Side-chain requirements of a minibinder for a PTS EIIA type-2 domain

A tyrosine stands just past the end of a lysine- and arginine-bearing helix in the target, a PTS EIIA type-2 domain-containing protein from Bacillaceae. Beyond it stretches a largely nonpolar surface of methionine, isoleucine and leucine side chains.

Target sequence: MKVIRELLNKELIFFENADNKEEILRKMGRKLLENGLVKEGFIESIVKREEKYPTGIDLSVVGEDLPNVAVPHSEPEYSNCKKLVVVKLEKDIKFNNMIDPSKELKVKYLFFILNNEKSNQTNILSHLMSFLTQESKMKGLENLKTKDEVYQYLISNK

Starting binder, 65 residues: QSKEEIEIFYEMEYQLLKAFLRALRRIKRKRKRGKLSGSTESLLRKAIKKFEAASKRIEKEIAAQ

Folding the sequences together gives this model.
Amino acid sequence: MKVIRELLNKELIFFENADNKEEILRKMGRKLLENGLVKEGFIESIVKREEKYPTGIDLSVVGEDLPNVAVPHSEPEYSNCKKLVVVKLEKDIKFNNMIDPSKELKVKYLFFILNNEKSNQTNILSHLMSFLTQESKMKGLENLKTKDEVYQYLISNK
Amino acid sequence: QSKEEIEIFYEMEYQLLKAFLRALRRIKRKRKRGKLSGSTESLLRKAIKKFEAASKRIEKEIAAQ
Repeated sequence: MKVIRELLNKELIFFENADNKEEILRKMGRKLLENGLVKEGFIESIVKREEKYPTGIDLSVVGEDLPNVAVPHSEPEYSNCKKLVVVKLEKDIKFNNMIDPSKELKVKYLFFILNNEKSNQTNILSHLMSFLTQESKMKGLENLKTKDEVYQYLISNK
Repeated sequence: QSKEEIEIFYEMEYQLLKAFLRALRRIKRKRKRGKLSGSTESLLRKAIKKFEAASKRIEKEIAAQ
């Protein structure tokens, strides 16, 4: 979890509302571009990747009533930093299942991975996935109401 | 598209699938020692099978570069 803690920033935790997958990806991409965290081309890249290689994760196999997530990411060339962006959606948005792309999933959380290094992706993805697949992790997020609470929860995990 | 760019692209997808597969296998091992519902066990087996197929497809695409 030290890897994930080093990627976290309270300012990169968002509570958002959008009507569909493309809308939220473009909305977040614009915010990240405006803040200098990503480069031109990031928005089109992340939308294209999510369509071709969906990142929706069905957490029902981990435990009952867990919220589903997606992990949008893009090539290192489009990032100016190494950060994790966390989005809690006020209403669920349909994404496609990573392991069954013909199937839709209602997703409540997005974890955008920004990484401007050509290597080291394995470590980031492995740690994030280990966090997401522990029984209580996503349930704990639903009880949290502020950016501070989410930040402290994520950096304190075991 | 350069060979390096293609490898980075598929490496990211492969590592995501690989990390999820590791997590699912860990959950399955715990279930052999404990009790979960039959419907959850069926979902878990289906997920592992589909993930393995996807991982192998990506691995072949990387090797073909």

All structures and effects on binding described here are computed estimates, not measurements. The binder's first helix runs from Arg49 and that tyrosine, Tyr53, across Met98 and Met129 of the target, while its second helix meets target Ile99 and Asp100. Mutated residues always belong to the binder, and their contact partners to the target. Each variant is made from the current lead, initially the starting design.

The first variant combines Phe20 to Leu with Ala47 to Thr. Phe20, in the first helix, lies against target Ile57, Met98, Met129 and Thr133, while Ala47, in the second, grazes Val61 and Ile99. With both mutations, the predicted association seems to hold, and the lead is unchanged. Leu20 keeps only Ile57 and Met129, but Thr47 settles on Val61 and binder Leu16 reaches Met129, which may offset the loss.

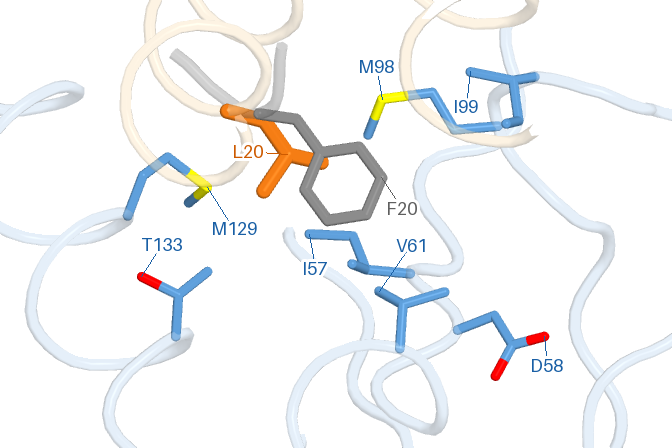
Phe20 to Leu near target Ile57, Met98 and Met129, with the old side chain gray, the new one orange and target residues blue. In every panel, a dashed line is a polar contact in that particular model; some don't hold up in repeat predictions, and the text doesn't count them.

Ile8 to Lys replaces a first-helix residue that rests on target Lys118. If it is applied, binding is expected to stay flat, so Ile8 remains. The lysine forms a salt bridge with target Glu77, apparently exchanging one contact for another of similar worth.

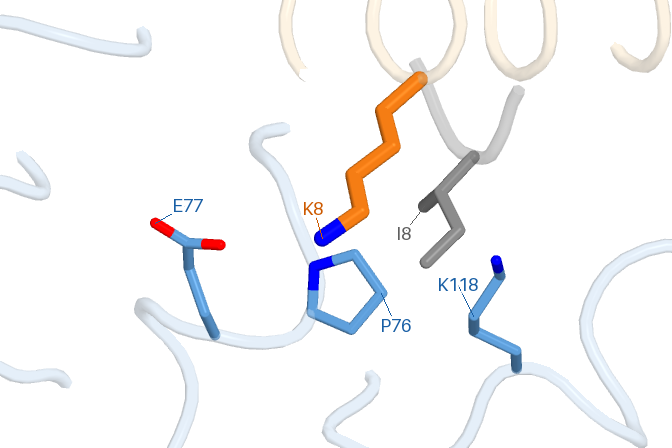
Ile8 to Lys, with target Pro76, Glu77 and Lys118.

Phe9 to Met alters the neighboring residue, whose ring lies against target Arg49 and Tyr53. Versus the current lead, this variant is predicted to bind about equally well, and it is set aside. Methionine still touches Tyr53 and makes a backbone hydrogen bond with Arg49, suggesting that an aromatic ring is not essential here.

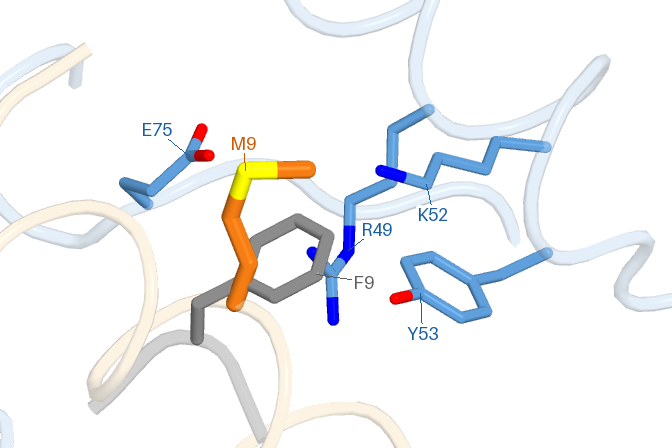
Phe9 to Met, with target Arg49, Lys52, Tyr53 and Glu75.

Glu4 to Ala and Phe9 to Ala together remove a salt bridge to target Lys118 and the ring against Arg49 and Tyr53. Carrying both, the binder forms a modelled interaction that roughly matches that of the current lead, which stays. Ala4 has no lasting contact, and Ala9 makes a backbone hydrogen bond with Arg49. Neither original side chain seems to contribute much.

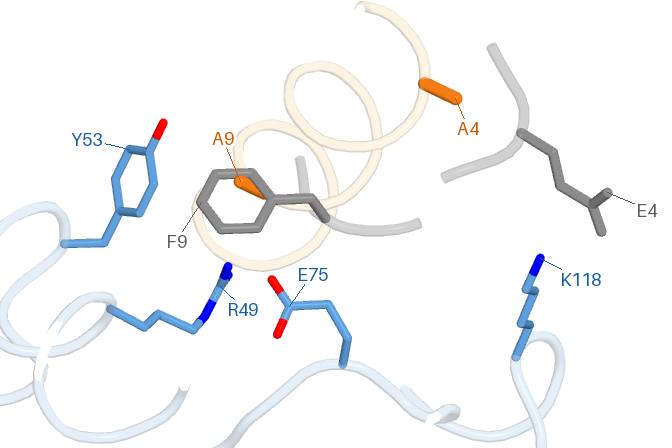
Glu4 to Ala and Phe9 to Ala, with target Arg49, Tyr53 and Lys118.

Phe20 to Trp enlarges the ring that sits among target Ile57, Met98, Met129 and Thr133. Once it is introduced, the binder is predicted to bind more tightly, and this variant becomes the current lead. Tryptophan keeps those partners and also reaches Leu59, Val69 and Leu132. The larger indole probably fills this hydrophobic pocket more completely, shielding more nonpolar surface from water.

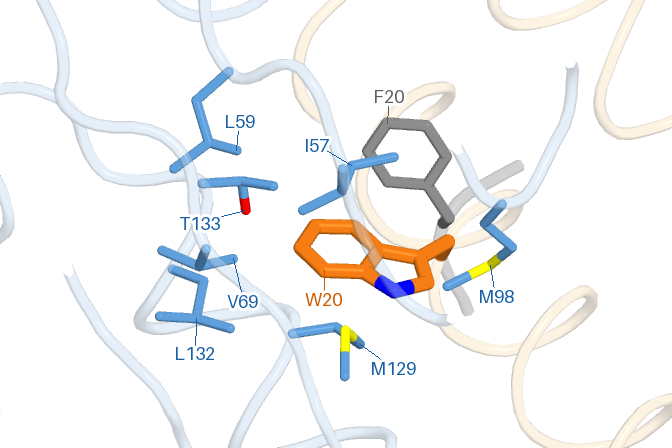
Phe20 to Trp, with target Ile57, Leu59, Val69, Met98, Met129 and Leu132.

Trp20 to Leu, in that pocket, is paired with Leu43 to Trp, at a second-helix position that only brushes target Ser60 and Val61. In this model, the pair appears to leave the binder far worse at binding, and it is discarded. Leu20 touches only Ile57, while Trp43 lies on Asp58, Val61 and Ile99. Bulk added elsewhere may not repay an underfilled pocket, although Trp43 could also be harmful in itself.

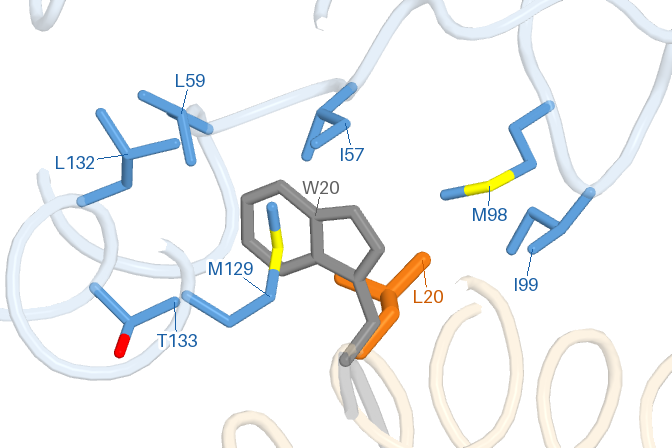
Trp20 to Leu, with target Ile57, Leu59, Met98 and Met129.

Lys50 to Asp reverses the charge of a second-helix residue that leans on target Ile99 and forms a salt bridge with Asp100. With this mutation, the computed association seems to deteriorate, so Lys50 is kept. Aspartate finds no stable partner. It is probably too short to cover Ile99, and its charge may be repelled by Asp100.

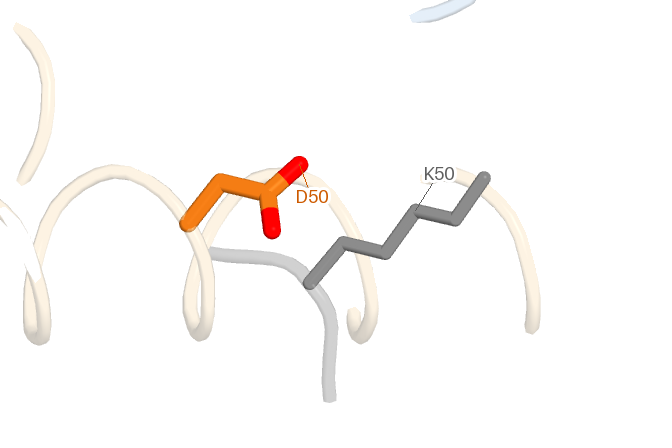
Lys50 to Asp, with the old binder laid onto the new pose and no target residue near enough to draw.

Phe9 to Ile replaces a ring that, in the current lead, contacts target Arg49, Lys52 and Tyr53. If it is applied, predicted binding goes down, and the variant is dropped. Isoleucine touches only Glu75. Unlike methionine and alanine, it loses Arg49 altogether, perhaps because a side chain branched close to the backbone fits poorly here.

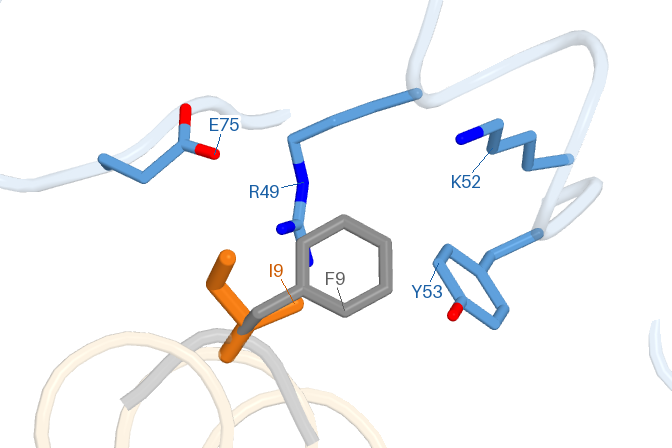
Phe9 to Ile, with target Arg49, Lys52, Tyr53 and Glu75.

Phe9 to Ala removes the same ring, now alongside Ile58 to Asn, at a second-helix residue resting on target Tyr53. Carrying both, the binder forms a predicted interaction weaker than that of the current lead, and neither is retained. Ala9 makes its backbone hydrogen bond with Arg49, but Asn58 has no persistent contact. Because Ala9 is tolerated in an earlier variant, lost nonpolar cover from position 58 is the likelier cause.

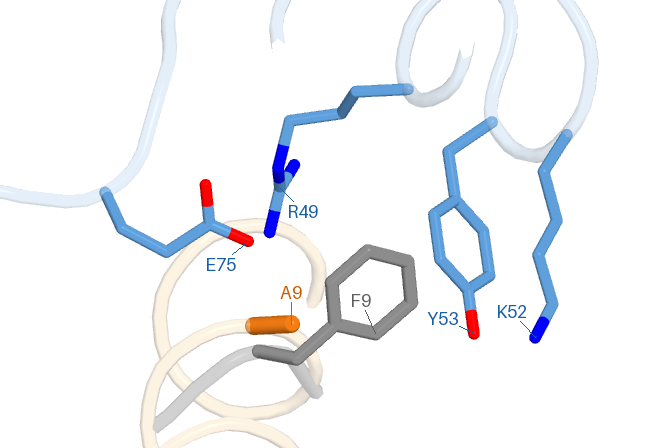
Phe9 to Ala, with target Arg49, Lys52, Tyr53 and Glu75.

Tyr10 to Arg and Glu13 to Gln change first-helix residues that both lie on target Tyr53, with Glu13 also forming a salt bridge to Arg49. Once both are made, the binder is expected to bind far more tightly, and the variant becomes the current lead. Gln13 stays on Tyr53 and hydrogen-bonds to Arg49, whereas Arg10 scarcely reaches Tyr53. Binder Glu5 gains a salt bridge with target Lys48, though it also nears the like-charged Glu75. A neutral amide may be cheaper to bury than a carboxylate, but neither mutation can be credited alone.

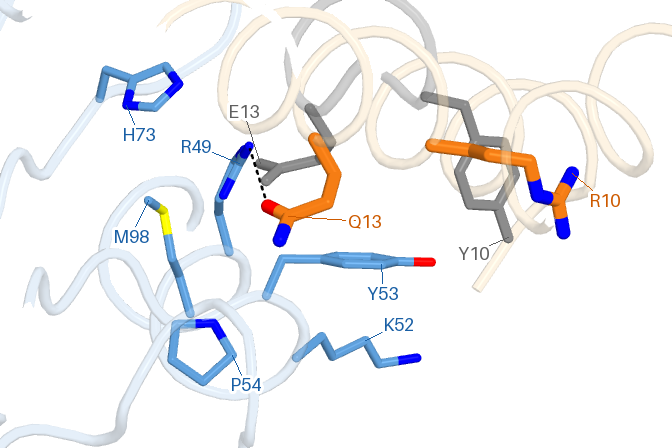
Tyr10 to Arg and Glu13 to Gln, with target Arg49, Tyr53, Pro54 and His73.

Ala23 to Val and Arg31 to Phe lie farther along the first helix, where Ala23 touches target Met129 and Arg31 hydrogen-bonds to the backbone of Val62. In this model, they appear to leave the binder far worse at binding, and the lead stands. Val23 contacts Met129, Ser130 and Thr133, Phe31 finds no steady partner, and binder Lys50 loses its salt bridge. Crowding by valine, the missing polar contacts, or both could be responsible.

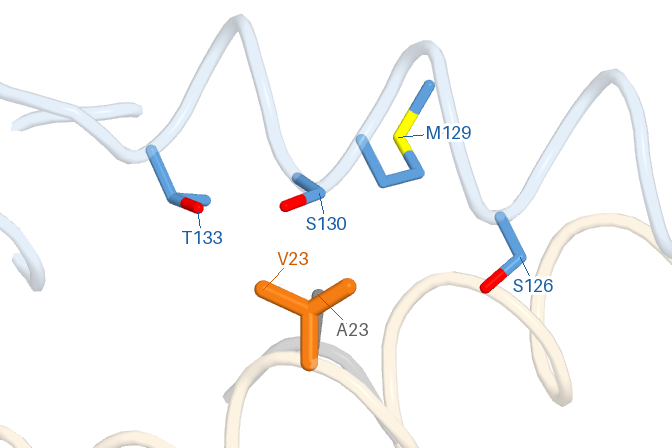
Ala23 to Val, with target Ser126, Met129, Ser130 and Thr133.

Phe9 to Ala is next made alone, with the ring now touching target Lys48, Arg49, Tyr53 and Glu75. With this mutation, the modelled association seems to hold, and the lead keeps Phe9. Alanine retains Tyr53 and makes a backbone hydrogen bond with Arg49, while binder Glu5 loses its bridge to Lys48. Both ring and bridge therefore look dispensable.

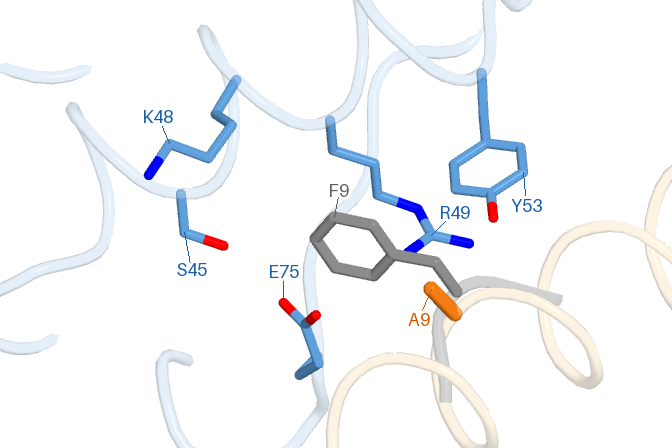
Phe9 to Ala, with target Lys48, Arg49, Tyr53 and Glu75.

Gln13 to Asn shortens the side chain that hydrogen-bonds to target Arg49 and rests on Tyr53. If it is applied, binding is predicted to fall sharply, so Gln13 stays. Asparagine keeps Tyr53 but loses the hydrogen bond, and binder Leu16 parts from target Val71. Glutamate and glutamine, each one methylene longer, both reach Arg49, which suggests that length is critical here.

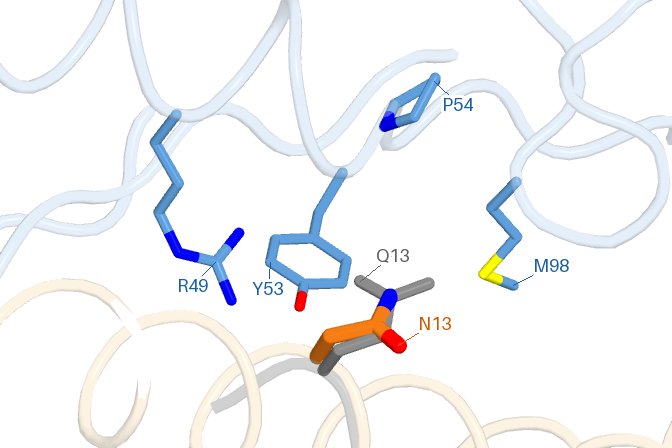
Gln13 to Asn, with target Arg49, Tyr53, Pro54 and Met98.

Leu24 to Gln puts a polar group at a first-helix position in only glancing contact with target Val61. Carrying it, the binder forms a computed interaction far weaker than that of the current lead, and it is rejected. The variant cannot be placed reliably on the target, so contacts offer no explanation. Leucine may support the packing between the binder's own helices.

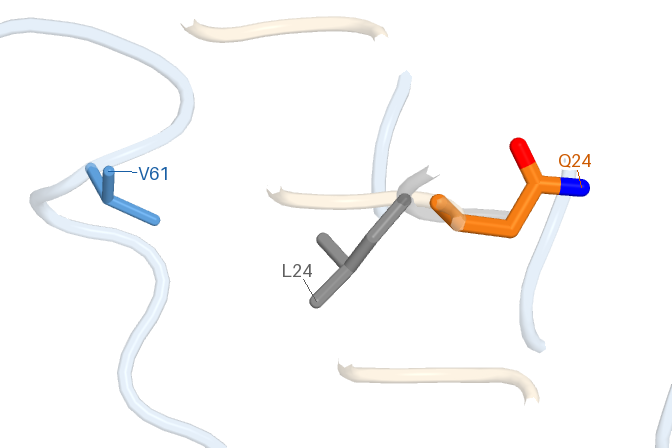
Leu24 to Gln, with target Val61.

Ala54 to Met enlarges a second-helix residue that just reaches target Ile99. Once it is introduced, the binder is predicted to bind more loosely, and Ala54 is retained. Methionine does lie against Ile99, but binder Leu16 loses target Val71. The added bulk may shift the seating of the first helix.

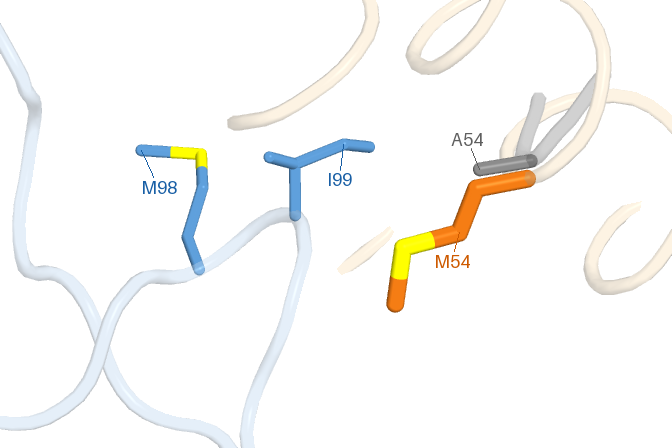
Ala54 to Met, with target Met98 and Ile99.

Phe51 to Thr removes a second-helix ring lying across target Met98 and Ile99. In this model, it appears to leave the binder better at binding, and the variant becomes the current lead. Thr51 keeps only Ile99, and binder Trp20 gives up Val62 and Leu132. However, binder Arg10 now rests on and hydrogen-bonds to Tyr53, and binder Ile6 meets Lys52. The smaller residue may let the binder settle toward the tyrosine.

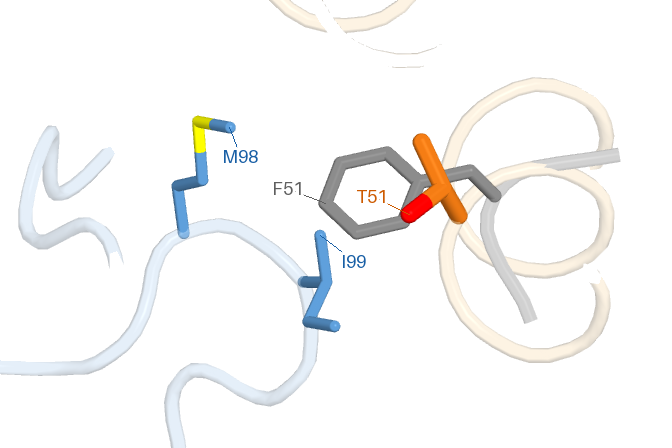
Phe51 to Thr, with target Met98 and Ile99.

Arg57 to Lys conserves the charge of a second-helix residue that skims target Ile99. With this mutation, the predicted association seems to hold, and Arg57 remains. Lysine makes no lasting contact, consistent with a position at the margin of the interface.

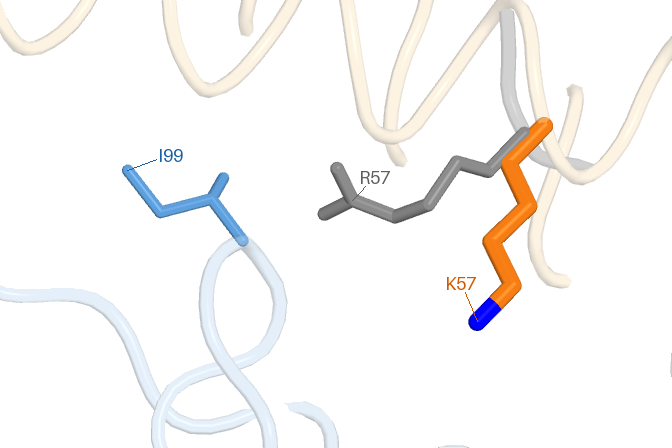
Arg57 to Lys, with target Ile99.

Ile8 to Arg places a positive charge where isoleucine now touches target Glu75. If it is applied, binding is expected to stay flat, and the lead is unchanged. Arginine keeps that contact and adds a salt bridge to Glu75. As with lysine here, the ion pair brings no evident gain, perhaps because water competes for both charges.

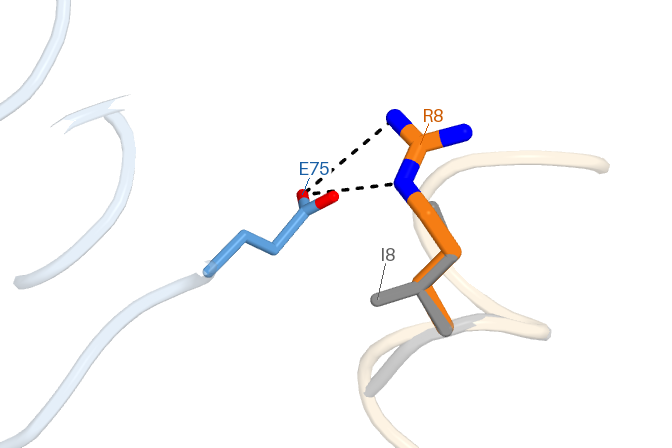
Ile8 to Arg, with target Glu75.

The best design overall carries Tyr10 to Arg, Glu13 to Gln, Phe20 to Trp and Phe51 to Thr. It is predicted to bind far better than the starting design, and its interface is modelled with confidence.

Final binder: QSKEEIEIFREMQYQLLKAWLRALRRIKRKRKRGKLSGSTESLLRKAIKKTEAASKRIEKEIAAQ

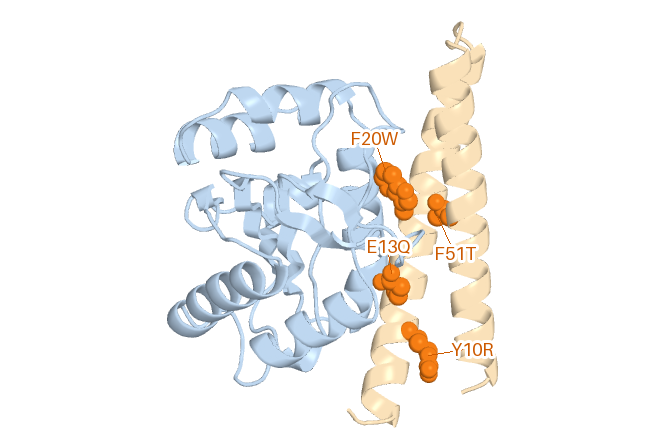
The final complex, with the target pale blue, the binder pale orange and side chains that differ from the start as orange spheres.

The predictions favor a first helix anchored at two places. Binder position 20 does best with tryptophan in the pocket formed by target Ile57, Leu59, Met98 and Met129, accompanied by the binder's nonpolar Leu16, Ala19 and Ala23. Position 13 calls for a polar side chain long enough to reach target Arg49. The favored combination is Gln13 with Arg10, both lying against target Tyr53, with Gln13 also hydrogen-bonding to the backbone of target Pro54.

On the second helix, the predictions favor small residues at positions 51 and 54 facing target Ile99, lysine over aspartate at 50, and probably a nonpolar residue at 58 against Tyr53. Binder positions 4, 8 and 57 tolerate the substitutions tried, as does position 9 apart from isoleucine. Other changes to avoid are asparagine at 13 and glutamine at 24, together with two pairs whose members are not tested separately: Leu20 with Trp43, and Val23 with Phe31. Extra contacts alone do not reliably improve predicted binding, which seems to depend more on filling the pocket and seating the binder against Arg49 and Tyr53 of the target.